# Designing a minibinder against a bacterial pentapeptide repeat-containing protein

Target sequence: MTPEECLAAHARGEPLADLDLAFIDLTGAELAGADLSDTTLTAAHLEGAHLAEANLAGCFAAEVYLEGARLRRVRAEGGFFQRARLVRVDLAEAVLVDCDLAGADLSQADLTGADLTGATLVDADLSGARLAGARLAGAILRGANLAGADLTGADLTGCDLRKVNIRGARFEGATTDGVLFYGTPPWGGPADSRDWREARPESGED

Starting binder: MTIEEKIAIVQEYIADIHAWFRRRRELFREAIRRDDENSSDVGPDSPASQAMLRAEVALQRILAELEQEQ

Folding the sequences together gives this model.
């Protein structure tokens, strides 16, 4: 399916679900509200695309290019976005429950109010991201970069933040019950959170 | 083998890889719940997960080339 065929189908109100759109060039495409559920978007080009309120649930979008895209309030439950390029994306109020975002570049993304419950963000770059009020309950951020991120008011209940870079991150008002973290947490909880999991601090002599 | 037959074979391998990732995600979550020191063996940063991701990308490239020949 060509980019022109995709846009024409969407303009007619036809779903783009269950398609193979790997490597497709949809740069800047007008796809607001599109049904892209269960579609393969591997390494597709969607830079600057308009995808507000689109359905990306269950999609396979490994290494997708989404820099600067507008994804406000998208639904992407269970989607795979491993190593996706999401620099400066607008994901405000997006539903990203149970997503795999491992190794994704979300630097400077707007994730304000997004639902990342249960998401996998291992080794993701969230430097400078806006996560104010985001829901990250049970999310796994092991090895992620949160340098300079805004997590004010975020729900971090039960998050795995071990090996996370938190330099300059803001945590005012965040819920941190049960967070796994090595060392002294910036939100004032106990070091290493040992009583939560009975875990020992990683090389605590540092 | 026809182009259509090659396309069907490549599509089947891609579907198998996607199913493998769905199962791997569940395994990783279970390992994290157990606070298992082996969680990195099944995690997305594991060598197996990275190799499967590279395989998926490569097969998608092959599929795109085959579809252009139709």
């Amino acid at each position: 399916m060509t980019p022109e065929e995709c846009l024409a189908a969407h303009a007619r109100g036809e779903p783009l679900a269950d398609l193979d759109l790997a490597f497709i060039d949809l740069t800047g495409a007008e796809l607001a509200g599109a049904d892209l559920s269960d579609t393969t978007l591997t390494a597709a080009h969607l830079e600057g695309a308009h995808l507000a309120e689109a359905n990306l649930a269950g999609c396979f979008a490994a290494e997708v290019y989404l820099e600067g895209a507008r994804l406000r309030r998208v639904r992407a439950e269970g989607g795979f976005f491993q190593r996706a390029r999401l620099v400066r994306v607008d994901l405000a109020e997006a539903v990203l429950v149970d997503c795999d975002l491992a190794g994704a570049d979300l630097s400077q993304a707007d994730l304000t109010g997004a639902d990342l419950t249960g998401a996998t963000l291992v080794d993701a770059d969230l430097s400078g991201a806006r996560l104010a009020g985001a829901r990250l309950a049970g999310a796994i951020l092991r090895g992620a970069n949160l340098a300079g991120a805004d997590l004010t008011g975020a729900d971090l209940t039960g998050c795995d933040l071990r090996k996370v870079n938190i330099r300059g991150a803001r945590f005012e008002g965040a819920t941190t019950d049960g967070v796994l973290f090595y060392g002294t947490p910036p939100w004032g909880g106990p070091a290493d959170s040992r009583d939560w999991r009975e875990a020992r601090p990683e090389s605590g002599e540092d | 083998m026809t182009i259509e037959e090659k396309i069907a074979i490549v599509q089947e391998y891609i579907a198998d890889i996607h199913a493998w990732f769905r199962r791997r995600r569940e395994l990783f979550r279970e390992a994290i719940r157990r606070d298992d020191e082996n969680s990195s063996d099944v995690g997305p940063d594991s060598p197996a997960s990275q190799a499967m991701l590279r395989a998926e990308v490569a097969l998608q490239r092959i599929l795109a080339e085959l579809e252009q020949e139709q």

All structures and binding effects described here are computed, not measured.

## Round 1

Problem: In the starting binder, loop residue Ser39 hydrogen-bonds to target Arg142, loop residue Pro44 rests on target Ala102, Thr120 and Val122, and Leu63 in helix 2 grazes target Asp20. True or false: Ser39Glu, Pro44Phe and Leu63Lys together weaken predicted binding.

Solution: True, and the starting design remains the current lead. Lys63 forms a salt bridge with target Asp20, but Glu39 finds no steady partner and Phe44 keeps only target Ala102. The loop's losses may outweigh the new bridge.

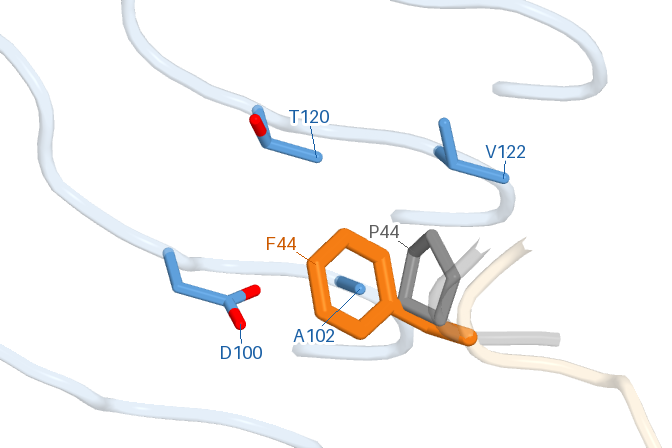
Pro44Phe beside target Ala102, Thr120 and Val122, with the old side chain gray, the new one orange and target residues blue. Only one of the repeated predictions is pictured each time, with dashes for its possible hydrogen bonds; a bond that most other predictions lack is treated as absent in the text.

## Round 2

Problem: In binder helix 2, Leu53 touches target Ala62, Gln82 and Arg83, while Glu56 hydrogen-bonds to target Thr42 and lies against Phe60. Do Leu53Glu and Glu56Thr, together with Pro44Tyr in the loop, favour or disfavour binding?

Solution: They strongly disfavour predicted binding. No reliable pose emerges, and the blame cannot be divided among the changes.

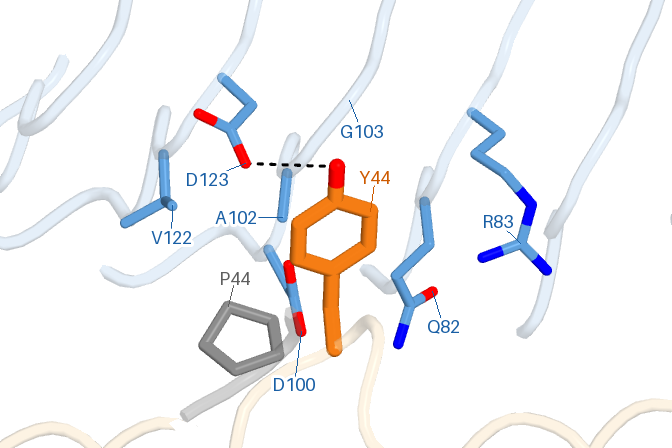
Pro44Tyr with target Asp100, Ala102 and Val122.

## Round 3

Problem: Binder Phe21, in helix 1, lies against target Phe60 and Phe80, and loop residue Asp35 pairs with target Arg162. Assess whether Phe21Glu and Asp35Glu damage binding when Glu56Ile also replaces the partner of target Thr42.

Solution: They do; predicted binding suffers badly, and the binder cannot be placed with confidence. A charge among aromatic rings is one plausible cause, and losing the Thr42 hydrogen bond is another.

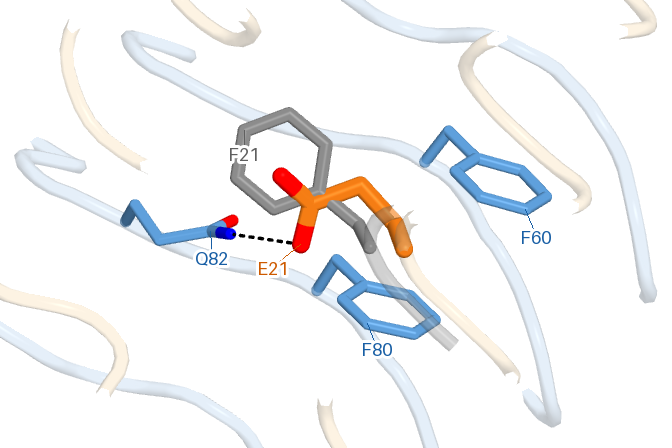
Phe21Glu with target Phe60, Phe80 and Gln82.

## Round 4

Problem: Pro44Arg alone replaces the loop proline resting on target Ala102, Thr120 and Val122. Is it predicted to improve on the current lead?

Solution: No, it is a large step backward, with no dependable pose. Proline probably both stiffens the loop and fits these small target side chains, which a long, flexible arginine would do poorly.

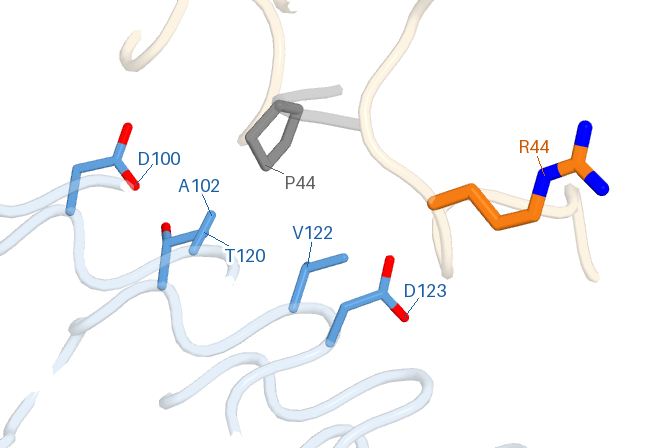
Pro44Arg, overlaid on the current lead's pose, near target Ala102, Thr120 and Val122.

## Round 5

Problem: Leu53Pro alters the helix 2 contact with target Ala62, Gln82 and Arg83. Does it make the binder stick better?

Solution: No, predicted binding is worse. Pro53 keeps only target Gln82, and the pose shifts, pulling binder Phe28 off target Thr120 and Val122. Proline has less reach than leucine and may also distort the helix.

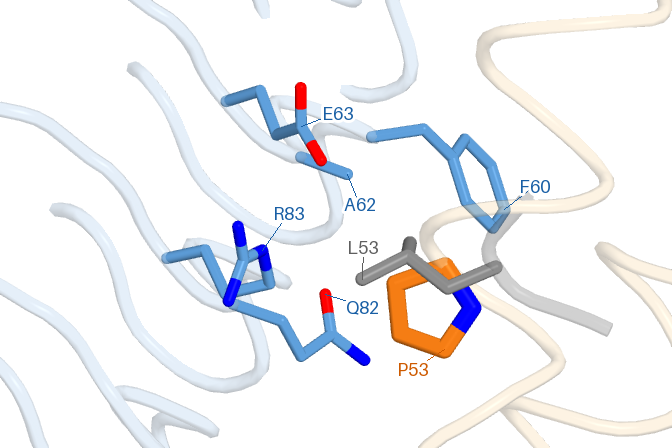
Leu53Pro with target Ala62, Gln82 and Arg83.

## Round 6

Problem: Binder Phe28, in helix 1, covers target Thr120, Val122 and Ile140. True or false: Phe28Trp, combined with Phe21Tyr at the target's phenylalanine pair and Leu53Lys by target Arg83, weakens binding.

Solution: True, predicted binding falls sharply, leaving no trustworthy pose. The larger rings may crowd the interface, or lysine may repel target Arg83; neither idea is tested alone.

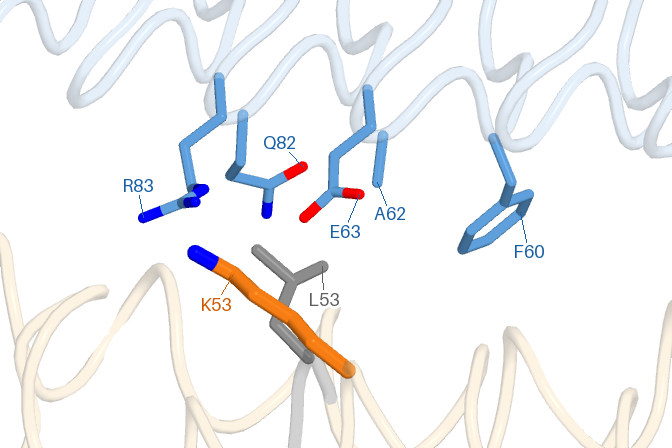
Leu53Lys with target Ala62, Gln82 and Arg83.

## Round 7

Problem: Binder loop residue Asp45 touches target Val122 and sits near the like-charged target Asp123. Comment on whether Asp45Gly favours or disfavours binding.

Solution: It disfavours predicted binding. Gly45 removes the repulsion but scarcely reaches target Val122. Packing here seems to be worth more than charge relief, and glycine may also loosen the loop.

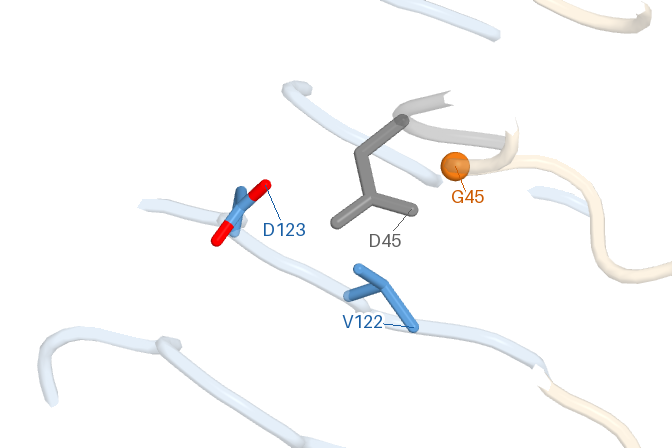
Asp45Gly with target Val122 and Asp123.

## Round 8

Problem: Binder Ile32, late in helix 1, leans on target Ile140. Assess whether Ile32Val damages binding.

Solution: It doesn't; predicted binding improves, and this variant becomes the current lead. Val32 still meets target Ile140, while binder His18 loses target Thr40. The contacts do not explain the gain.

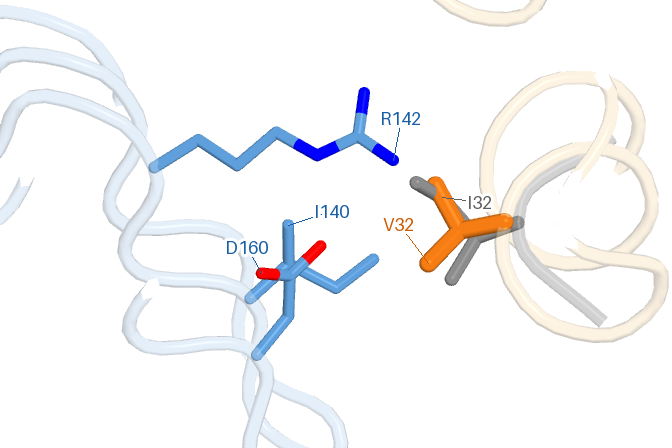
Ile32Val with target Ile140, Arg142 and Asp160.

## Round 9

Problem: Binder Phe21 and its neighbour Arg22 both touch target Phe80, and Leu53 now meets target Gln82 and Arg83. Would Phe21Tyr, Arg22Tyr and Leu53Asn together improve on the current lead?

Solution: No, they are a major predicted setback, and the pose becomes uncertain. Crowding around target Phe80 or poorer packing at binder position 53 could be responsible.

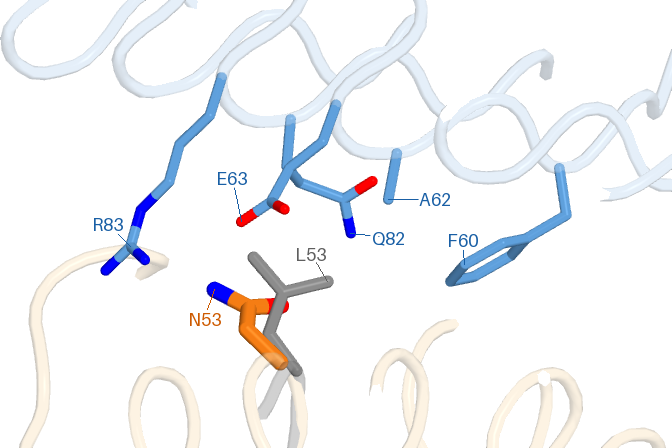
Leu53Asn, overlaid on the current lead's pose, near target Gln82 and Arg83.

## Round 10

Problem: Binder Arg25, in helix 1, hydrogen-bonds to the backbone of target Gly78 and Asp98 and lies along Phe80. Does Arg25Tyr make the binder stick better?

Solution: No, predicted binding is much worse. Tyr25 loses target Gly78, although it hydrogen-bonds to target Thr120 and the backbone of Asp98, Cys99 and Gly118. These bonds apparently cannot replace arginine's fit and positive charge beside an acidic patch.

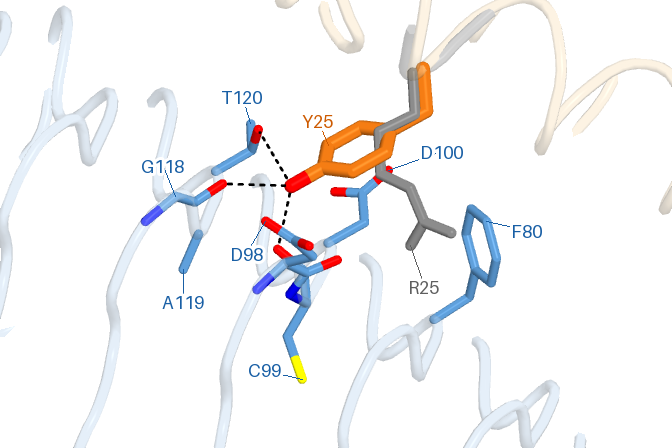
Arg25Tyr with target Phe80, Asp98, Cys99, Gly118 and Thr120.

## Round 11

Problem: Binder loop residue Ser40 only brushes target Arg142. True or false: with Ser40Asp, the binder no longer binds as well as the current lead.

Solution: False; it is predicted to bind about as well, and the change is not kept. Asp40 forms a salt bridge with target Arg142, while binder Asp45 slips off target Val122. The bridge may barely repay the cost of displacing water from both charges.

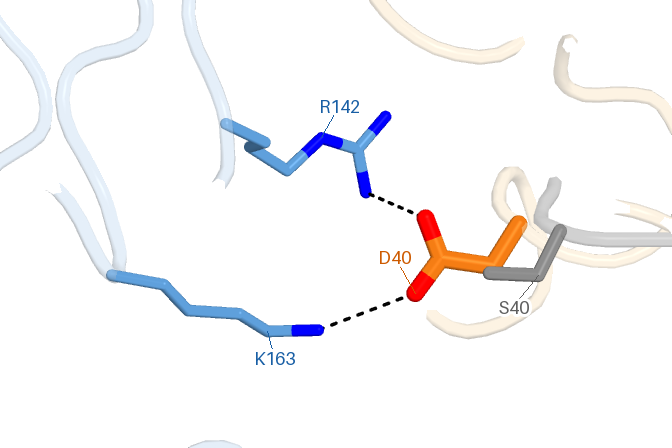
Ser40Asp with target Arg142 and Lys163.

## Round 12

Problem: Binder Arg29, in helix 1, forms a salt bridge with target Asp98 and hydrogen-bonds to the backbone of Asp98 and Gly118. Binder Asp45 sits by target Val122 and Asp123, and Gln60 in helix 2 touches target Ala22 and Thr42. Do Arg29Lys, Asp45Met and Gln60Thr favour or disfavour binding?

Solution: They favour predicted binding, and all three enter the current lead. Lys29 keeps the salt bridge and the Gly118 bond, Thr60 retains glutamine's partners, and Met45 spreads over target Ala102, Val122 and Asp123. Trading repulsion for packing is a plausible benefit, but no change can be credited alone.

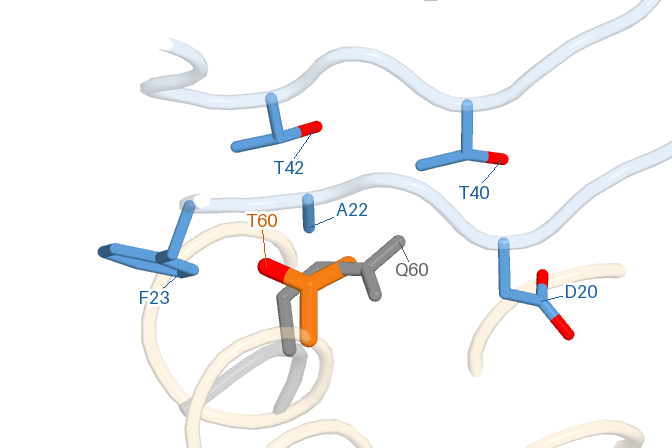
Gln60Thr with target Ala22, Phe23 and Thr42.

## Round 13

Problem: Arg25Leu replaces the binder arginine bonded to the backbone of target Gly78 and Asp98. Assess whether it damages binding.

Solution: It does; predicted binding suffers severely, and no convincing pose remains. Leucine's side chain cannot hydrogen-bond and, like tyrosine's, carries no charge, suggesting that this site needs arginine's charged tip.

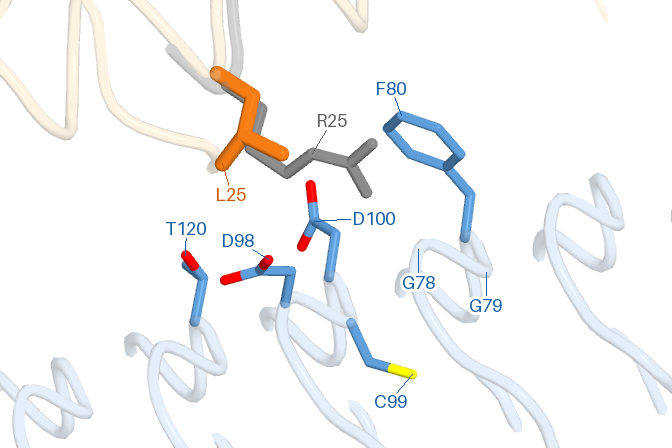
Arg25Leu, overlaid on the current lead's pose, near target Gly78, Phe80 and Asp98.

## Round 14

Problem: Binder Phe21 meets target Phe60 and Phe80, Phe28 covers target Thr120, Val122 and Ile140, and Glu56 bonds to target Thr42. Are Phe21Met, Phe28Ile and Glu56Pro together an improvement?

Solution: No, predicted binding is far poorer. Met21 keeps both aromatic partners, but Ile28 loses target Val122, Pro56 touches only target Ala62, and the pose moves. Reduced packing and a proline inside helix 2 may both contribute.

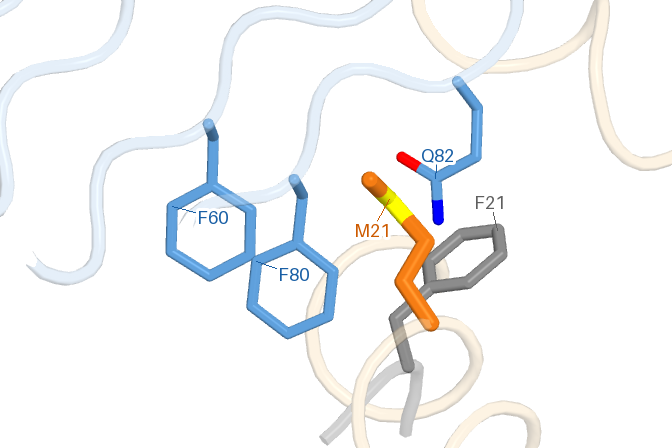
Phe21Met with target Phe60 and Phe80.

## Round 15

Problem: Pro44Asn puts a small polar residue where the binder's proline meets target Ala102, Thr120 and Val122. Does the binder stick better?

Solution: No, predicted binding is much worse. Asn44 hydrogen-bonds to target Asp100 but abandons proline's partners. As with arginine, the likely cost is proline's rigidity and compact, nonpolar fit.

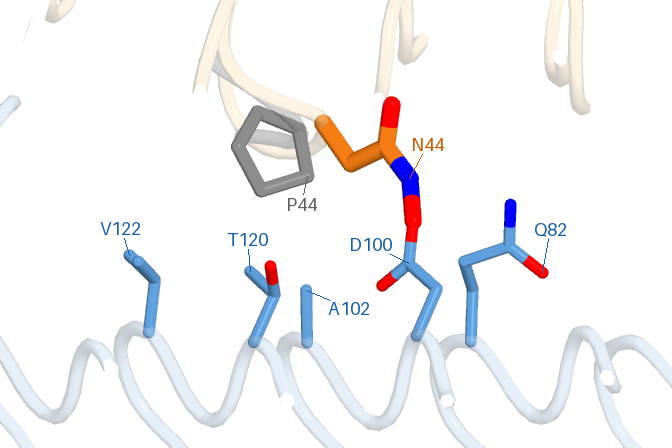
Pro44Asn with target Asp100, Ala102, Thr120 and Val122.

## Round 16

Problem: Binder Met45 lies across target Ala102, Val122 and Asp123. True or false: Met45Phe binds less well than the current lead.

Solution: False; it is predicted to bind better and becomes the current lead. Phe45 keeps those partners and adds target Gly103, although binder Pro44 loses target Thr120 and Lys29 loses its bond to target Gly118. A flat ring probably covers this patch more fully.

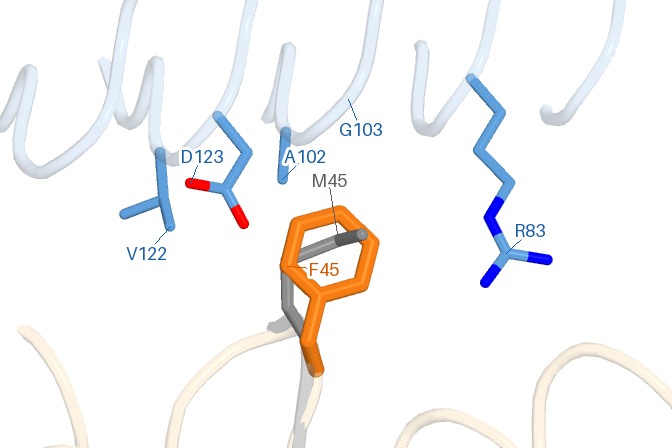
Met45Phe with target Ala102, Gly103, Val122 and Asp123.

## Round 17

Problem: Binder Glu69, near the end of helix 2, has no steady contact with the target. Does Glu69Leu favour or disfavour binding?

Solution: It is predicted to do neither, and is not kept. Leu69 also stays clear of the target, which probably explains the indifference.

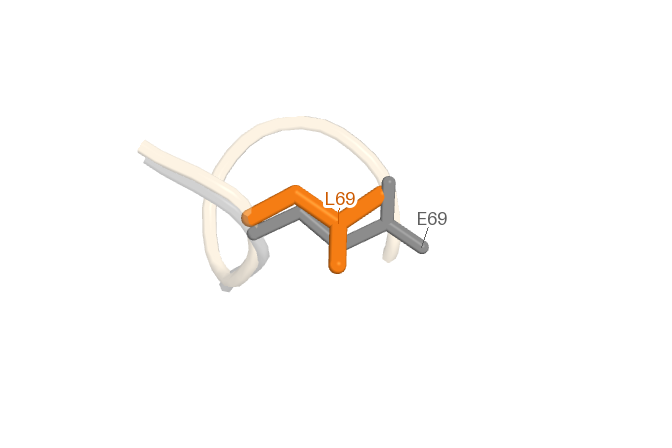
Glu69Leu, with no target residue close enough to draw.

## Round 18

Problem: Binder Arg34, in helix 1, has no steady target partner, Ser40 grazes target Arg142, and Phe45 covers target Ala102, Gly103, Val122 and Asp123. Assess whether Arg34Asn, Ser40Asp and Phe45Met damage binding.

Solution: They don't; predicted binding is stable, and the current lead stays. Asn34 makes no steady contact, Asp40 forms salt bridges with target Arg142 and Lys163, and Met45 gives up target Gly103. Gains and losses may cancel.

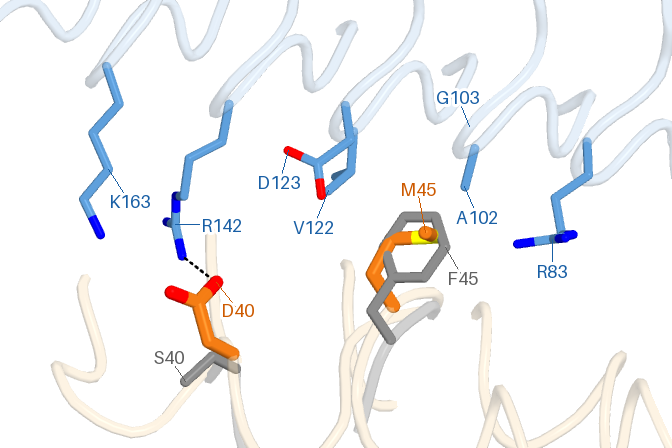
Phe45Met and Ser40Asp with target Ala102, Gly103, Val122, Arg142 and Lys163.

## What this target wants

The best design comes from round 16 and carries Arg29Lys, Ile32Val, Asp45Phe and Gln60Thr. It is predicted to bind far better than the starting binder, with a confidently modelled interface.

Final binder: MTIEEKIAIVQEYIADIHAWFRRRRELFKEAVRRDDENSSDVGPFSPASQAMLRAEVALTRILAELEQEQ

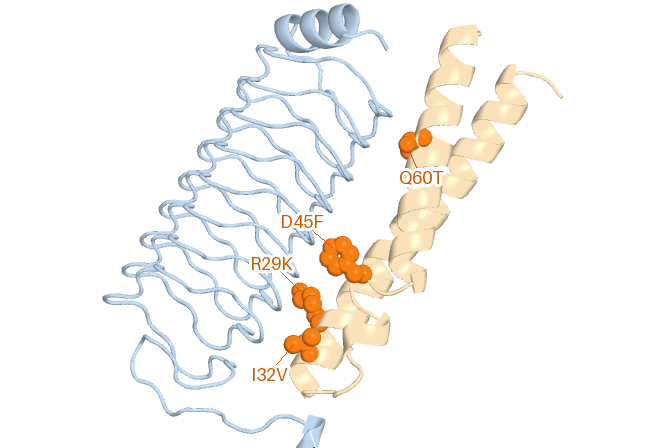
The final complex, with the target pale blue, the binder pale orange and changed side chains as orange spheres.

The predictions most clearly favour keeping binder Arg25, against the backbone of target Gly78 and Asp98, and the compact Pro44, against target Ala102 and Val122. They also favour a large nonpolar side chain at binder position 45, with phenylalanine the best tried, and valine over isoleucine at 32, beside target Ile140.

Other choices are less certain because they were changed only in groups: binder Phe21 on target Phe60 and Phe80, Phe28 on target Thr120, Val122 and Ile140, a positive residue at 29 for target Asp98, Glu56 bonding to target Thr42, and Thr60 on target Ala22.

The predictions disfavour glycine at binder position 45 and proline in place of Leu53, which sits by target Arg83. They also caution against trading a snug fit for new polar contacts: neither added salt bridges nor new hydrogen bonds guarantee better predicted binding.